Interviewer: A phenylalanine closes the chain of our target, the eukaryotic large ribosomal subunit protein eL27, and forms part of the site for a 75-residue minibinder.

The target is: MSSRTTRESRETSLRPQISGRGHGQINKMGKIMRPNKVVLILSGKYAGRKAVIVKNNDEGTPDKQYGHALVAGIDRYPRKVTRKMGKKKITKHNKIKPFLKVYNYNHLMPTRYMVEIQFDKSVVNKETWKDPAKRRKSRREVKAKFEERYKTRKNPWFFQKLRF

The starting binder is: DPEMFELLRQVAKAFRQAYNVAEIPEGDDRAWQIWDRMVADMQQAQDAGQDSLETDKAILQEALRKLRDLLAELQ

Modelled complex:
Amino acid sequence: MSSRTTRESRETSLRPQISGRGHGQINKMGKIMRPNKVVLILSGKYAGRKAVIVKNNDEGTPDKQYGHALVAGIDRYPRKVTRKMGKKKITKHNKIKPFLKVYNYNHLMPTRYMVEIQFDKSVVNKETWKDPAKRRKSRREVKAKFEERYKTRKNPWFFQKLRF
Amino acid sequence: DPEMFELLRQVAKAFRQAYNVAEIPEGDDRAWQIWDRMVADMQQAQDAGQDSLETDKAILQEALRKLRDLLAELQ
């Protein structure tokens, strides 16, 4: 029995809490905009599309001095699959066209939904977005992960296009 | 439709403002409830085959009104 952790807090309670004692104001959007959060795209050619946050930057970077996030989203949604379909039609309907893009938080609408997908970070990151060869590889990784998720019927809301 | 997405951006801004003034430890579930109702109303209209630009705008305007009222109450 460890008396050092008899309070409700863990034995690592002395580790600096994220910040703030009492009235501390943590970046509340950082708590919302985090990896695996489903967001809606509000502007650009993908406006109305659902996406999942891959990596967020709440305080910005030297080149983007605002909150922003790399998202992996759905450009062309999969179609419904019925019990009567043949194998070829099922394969066609399961196909998903993904996209990767960095957005300012102001162009994202967070949702309560989470989609927990582990992307290979060496393949799916901001740097691969700029290189056509790396971009194709990263899109292939995202496509595979999304299609796997859809085939197992997980996260049905994410794979349904909203009518905006 | 650019008007629709401008309205959605206003809803998103109002949501972020209401959420930012809420007490963080407990979360302000009211802001999330308003958002969830908005999405549910749009989904219900789509499922019923009655979605339209005007219906969606009305749903967004109601959500915006509710979020602004919540923000005023919290301040």

How should we take the results?

Designer: Every structure and outcome here is computed, so treat them as plausible estimates that nobody has measured.

Interviewer: True or false: the binder edits Phe5→Val and Asp51→Asn strengthen binding.

Designer: False; predicted binding is essentially unchanged. In helix 1, Phe5 rests against the target's Ala47, Gly48 and Phe164, while valine only grazes Leu42 and Ala47. Loop residue 51 loses its salt bridge to target Arg163 but stays against it. The start remains the current lead.

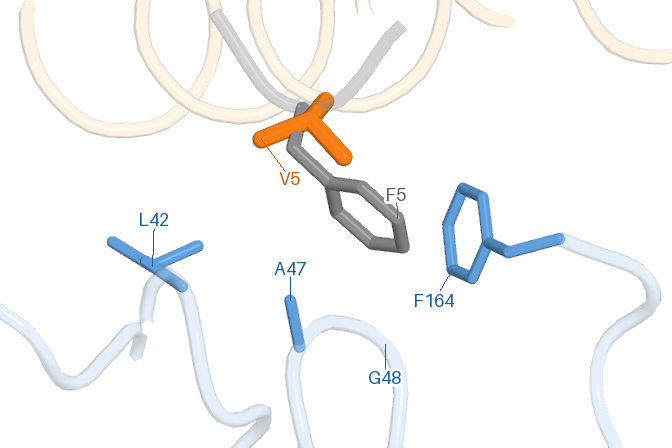
Phe5→Val beside target Leu42, Ala47, Gly48 and Phe164, with the old side chain gray, the new one orange and target residues blue. Dashes in these pictures mark polar contacts in a single prediction; the text goes by what most predictions agree on, which may be fewer bonds.

Interviewer: Would Asp29→Val count as affinity-maturing?

Designer: No, modelled affinity stays flat. This helix 2 aspartate only brushes target Arg112, and valine has no lasting contact. The binder shifts, gaining contacts through Arg16 and losing others along helix 1.

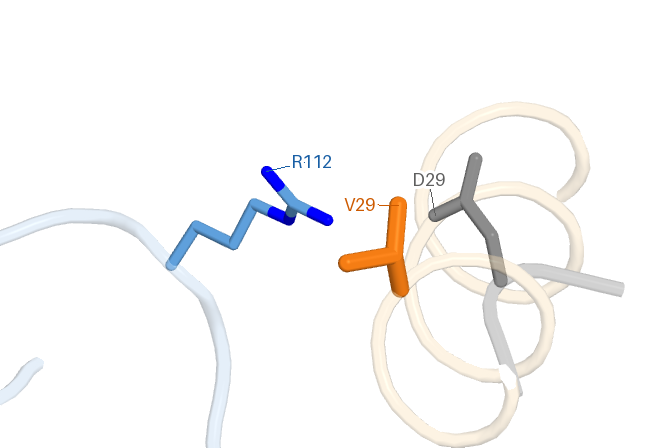
Asp29→Val with target Arg112.

Interviewer: Is binding lower or higher after Ala12→Tyr with Asp36→Asn?

Designer: Lower, by prediction. Ala12 sits against target Met109, and Asp36 pairs with target Arg112. The variant has no reliable bound arrangement, so crowding by tyrosine and loss of the charge are only possible explanations.

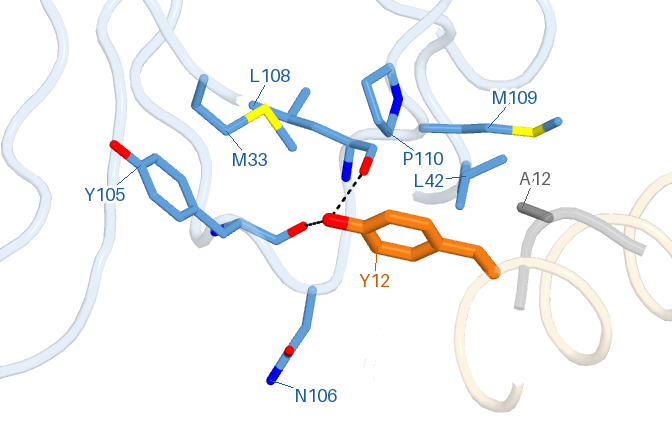
Ala12→Tyr among target Leu42, Tyr105, Leu108 and Met109.

Interviewer: Is Phe5→Val alone an upgrade?

Designer: More of a sidegrade, as computed. The ring's packing again gives way to glancing contact. The binder shifts, bringing Phe15 onto target Met29 and Arg16 onto target Asn106, which may compensate.

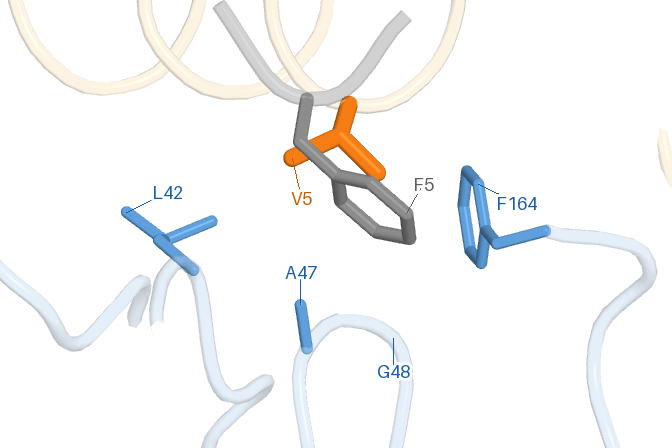
Phe5→Val near target Leu42, Ala47, Gly48 and Phe164.

Interviewer: What affinity change is expected for Arg9→Leu with Ala12→Val?

Designer: None to speak of is predicted. Leucine keeps Arg9's packing against target Leu42 but loses its hydrogen bond to that residue's backbone. Val12 reaches target Leu42 as well as Met109, so a little extra bulk seems to fit.

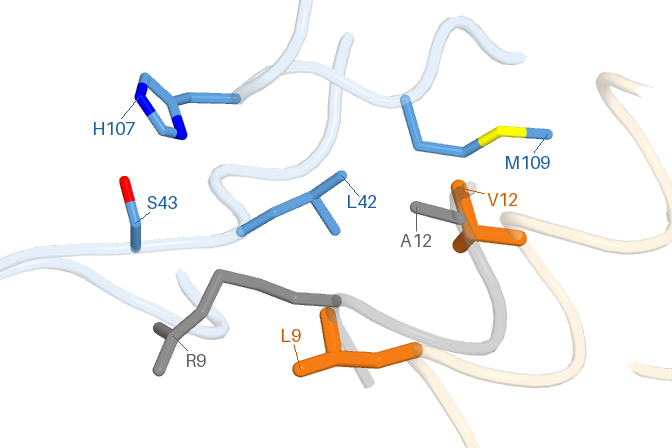
Arg9→Leu and Ala12→Val with target Leu42, Ser43, His107 and Met109.

Interviewer: Consider Val39→Leu. Does it raise, lower or preserve binding?

Designer: It raises predicted binding. Val39, in helix 2, touches target Trp157, and the longer leucine also reaches Thr111, probably filling the space better. Binder Trp35 gains a hydrogen bond to the backbone of target Pro110. This variant becomes the current lead.

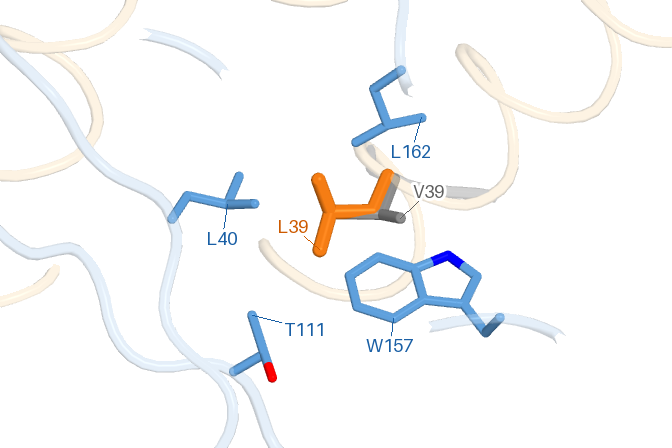
Val39→Leu near target Thr111 and Trp157, with the old binder laid onto the new pose.

Interviewer: True or false: Leu39→Arg strengthens binding.

Designer: False; modelled binding gets weaker. Arginine stays against target Trp157 and hydrogen-bonds to Tyr113, but leaves Thr111. The binder shifts, and its Phe5 loses target Phe164. The new bond may not repay those losses, and Leu39 stays.

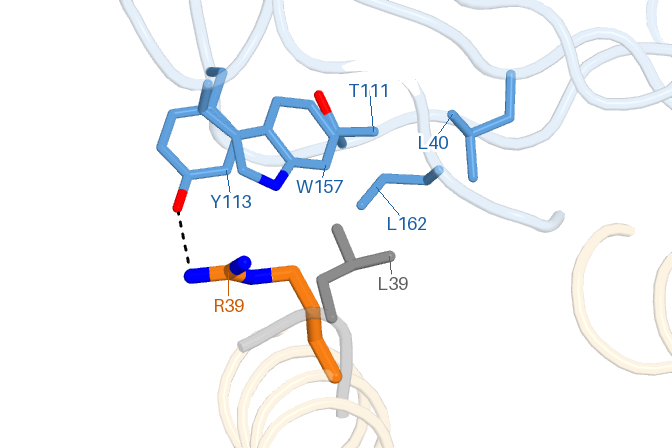
Leu39→Arg with target Thr111, Tyr113 and Trp157.

Interviewer: Would Tyr19→Trp with Val21→Trp mature affinity?

Designer: No, the pair erodes predicted affinity. Near the end of helix 1, Trp19 keeps the packing against target Lys28 and Ile32 and adds Met29, while residue 21 still just skims target Ile18. The binder's backbone at 19 and 22 loses its hydrogen bonds to target Lys28, though that need not be the cause.

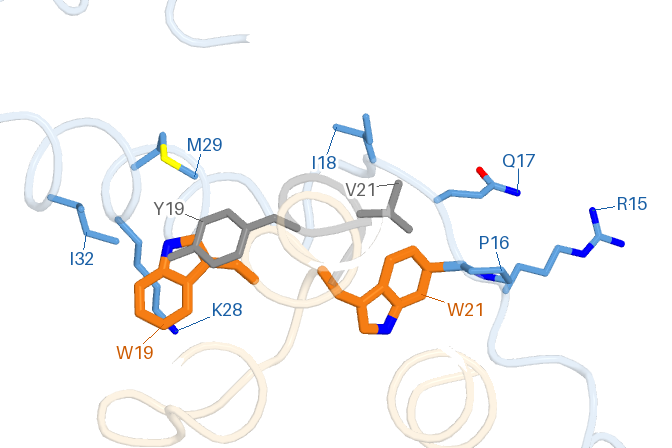
Tyr19→Trp and Val21→Trp with target Ile18, Lys28, Met29 and Ile32.

Interviewer: Is binding lower or higher after Tyr19→Gln with Ala22→Glu?

Designer: Neither; the prediction is essentially the same. Gln19 hardly reaches target Lys28 and Ile32, and Glu22, in the loop, finds no steady partner. The same backbone bonds disappear, so their loss alone cannot explain the double tryptophan result.

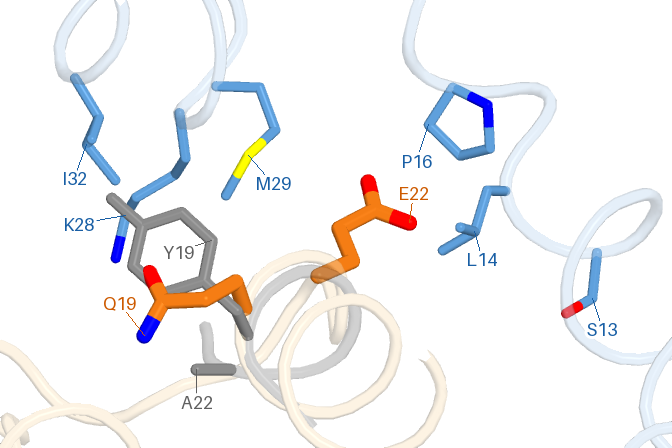
Tyr19→Gln and Ala22→Glu near target Lys28 and Ile32, with the old binder laid onto the new pose.

Interviewer: Is Asp28→Glu an upgrade?

Designer: Yes, a large predicted upgrade. The binder's Asp28, in helix 2, has no stable target contact, whereas glutamate forms a salt bridge with the target's Lys28. The charge is identical, so the extra methylene probably supplies the reach. Glu28 joins Leu39 in the current lead.

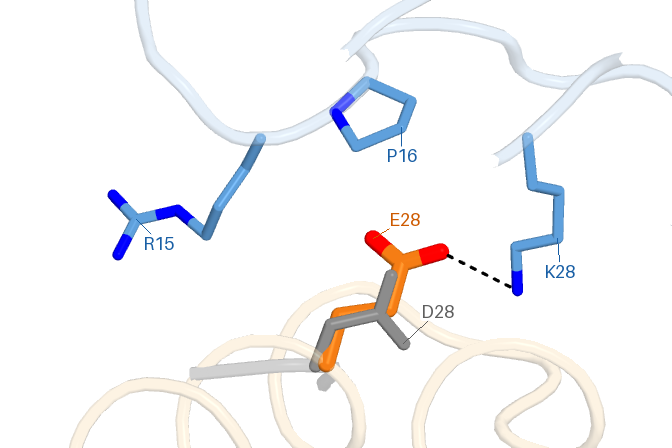
Asp28→Glu near target Arg15, Pro16 and Lys28, with the old binder laid onto the new pose.

Interviewer: What affinity change is expected for Phe15→Asn?

Designer: A large computed decrease. Phe15, in helix 1, lies against target Met109, and the small, polar asparagine holds no contact. Binder Arg16 and Leu39 also lose target Met29 and Trp157 respectively, suggesting that hydrophobic bulk here supports the wider interface.

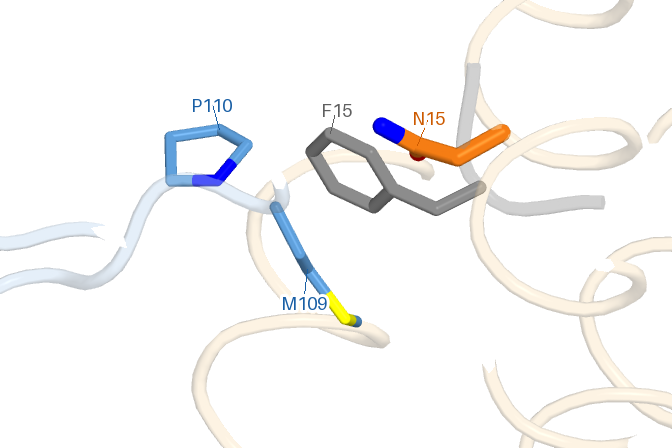
Phe15→Asn with target Met109 and Pro110.

Interviewer: Consider Asn20→Gln. Does it raise, lower or preserve binding?

Designer: It preserves predicted binding. Glutamine keeps the contact with target Gln25, adds a hydrogen bond to its backbone and reaches target Lys28. These additions bring no evident benefit.

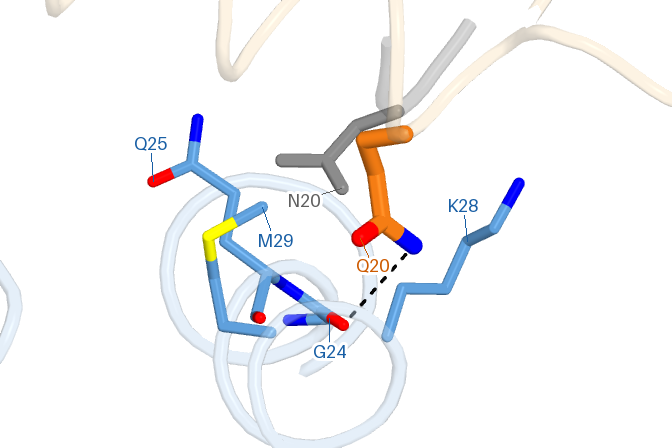
Asn20→Gln with target Gly24, Gln25, Lys28 and Met29.

Interviewer: True or false: Met4→Val with Phe5→Ile strengthens binding.

Designer: False; computed binding hardly moves. Both positions still touch target Phe164, and residue 5 keeps target Ala47. This patch appears to accept several hydrophobic shapes.

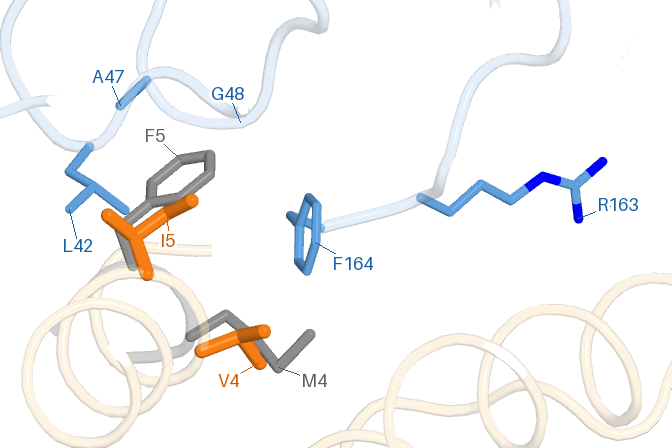
Met4→Val and Phe5→Ile with target Leu42, Ala47 and Phe164.

Interviewer: Would Asp36→Trp be affinity-maturing?

Designer: No, it sharply erodes modelled affinity. The helix 2 aspartate forms a salt bridge with target Arg112, while tryptophan settles against nothing on the target. Losing that charge pair is the likely cost, consistent with the earlier variant containing Asn36.

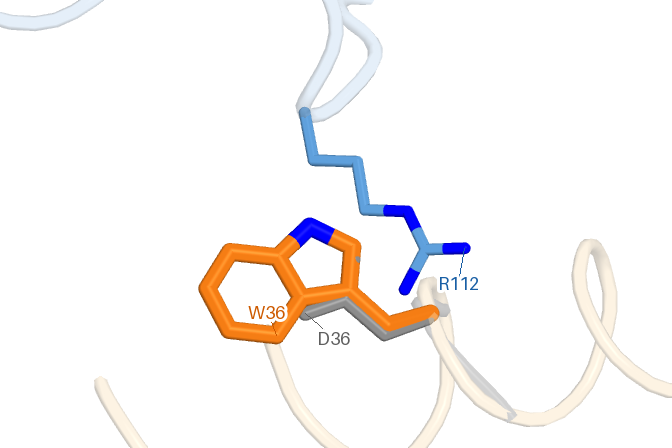
Asp36→Trp near target Arg112, with the old binder laid onto the new pose.

Interviewer: Is binding lower or higher after Leu8→Met with Glu28→Asn?

Designer: Much lower, in the prediction. Methionine keeps leucine's contacts with target Leu42 and Phe164, but the shorter, neutral Asn28 only grazes target Lys28, and the binder shifts. I suspect the lost salt bridge, although the edits are not separated.

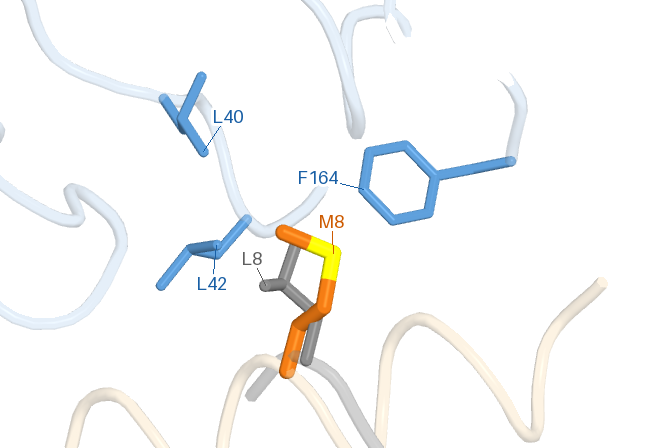
Leu8→Met with target Leu40, Leu42 and Phe164.

Interviewer: Is Phe15→Leu with Leu39→Arg an upgrade?

Designer: No, a predicted sidegrade. In a shifted pose, Leu15 trades target Met109 for Ile32 and Pro110, while Arg39 again swaps target Thr111 for a hydrogen bond to Tyr113. Arginine alone hurts in the earlier variant, but Leu15 and Glu28 are now present, and the contacts do not settle why it is tolerated. The current lead stands.

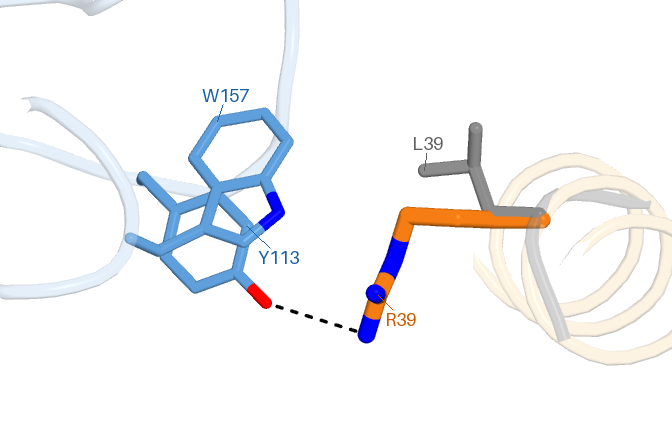
Leu39→Arg near target Tyr113 and Trp157, with the old binder laid onto the new pose.

Interviewer: What affinity change is expected for Phe5→Met with Asp56→Lys?

Designer: A large predicted increase. Flexible methionine keeps target Ala47 and Phe164 and adds Leu42 and Gly48. In helix 3, Asp56 scarcely meets target Arg163, whereas the longer lysine hydrogen-bonds to its backbone. Binder Asp1 also gains a backbone bond with target Phe164. Neither edit can take sole credit, and both enter the current lead.

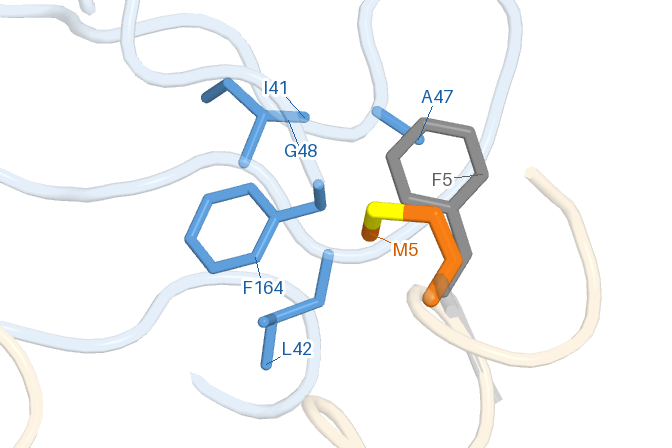
Phe5→Met with target Leu42, Ala47, Gly48 and Phe164.

Interviewer: Consider Asp29→Glu with Asp41→Glu. Is binding raised, lowered or preserved?

Designer: Preserved, as modelled. In the current lead Asp29 forms a salt bridge with target Arg112, and glutamate does likewise. Binder residue 41, also in helix 2, has no steady target contact either way. Neither edit is kept.

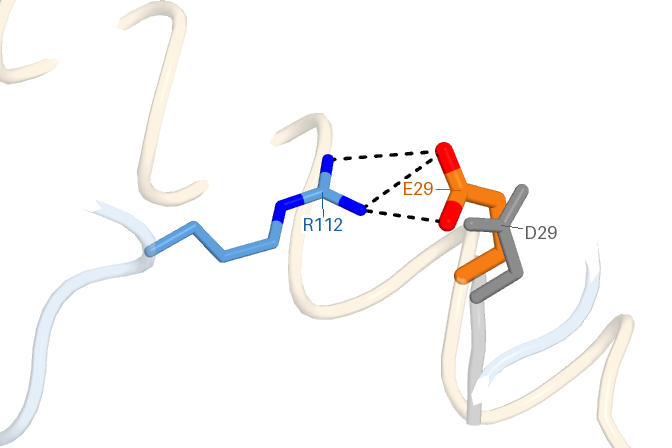
Asp29→Glu with target Arg112.

Interviewer: Which design comes out best overall?

Designer: The one carrying Phe5→Met, Asp28→Glu, Val39→Leu and Asp56→Lys. It is predicted to bind far better than the start, with a confidently modelled interface.

Its sequence is: DPEMMELLRQVAKAFRQAYNVAEIPEGEDRAWQIWDRMLADMQQAQDAGQDSLETKKAILQEALRKLRDLLAELQ

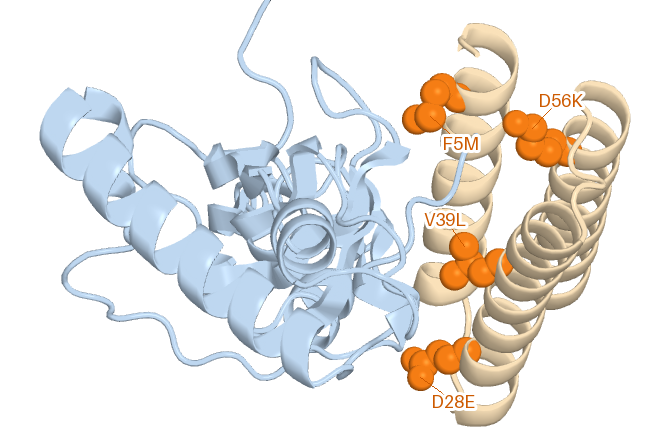
The final complex, with the target pale blue, the binder pale orange and side chains that differ from the start as orange spheres.

Interviewer: What does this target want from a binder?

Designer: The predictions favor a hydrophobic face bordered by acids. On the binder, that means phenylalanine at 15 against target Met109, leucine at 39 against target Thr111 and Trp157, glutamate at 28 to reach target Lys28, and aspartate at 36 for target Arg112. Methionine at 5 and lysine at 56 are favored together, around the target's last residues. Binder Arg16, Trp32 and Trp35 also line the interface, though no variant tests them.

The predictions argue against removing the charge at 28 or 36, or putting a small polar residue at 15. Arginine at 39 depends on its context. Tyrosine at 12 and tryptophans at 19 and 21 also look unfavorable, although that evidence comes only from paired edits.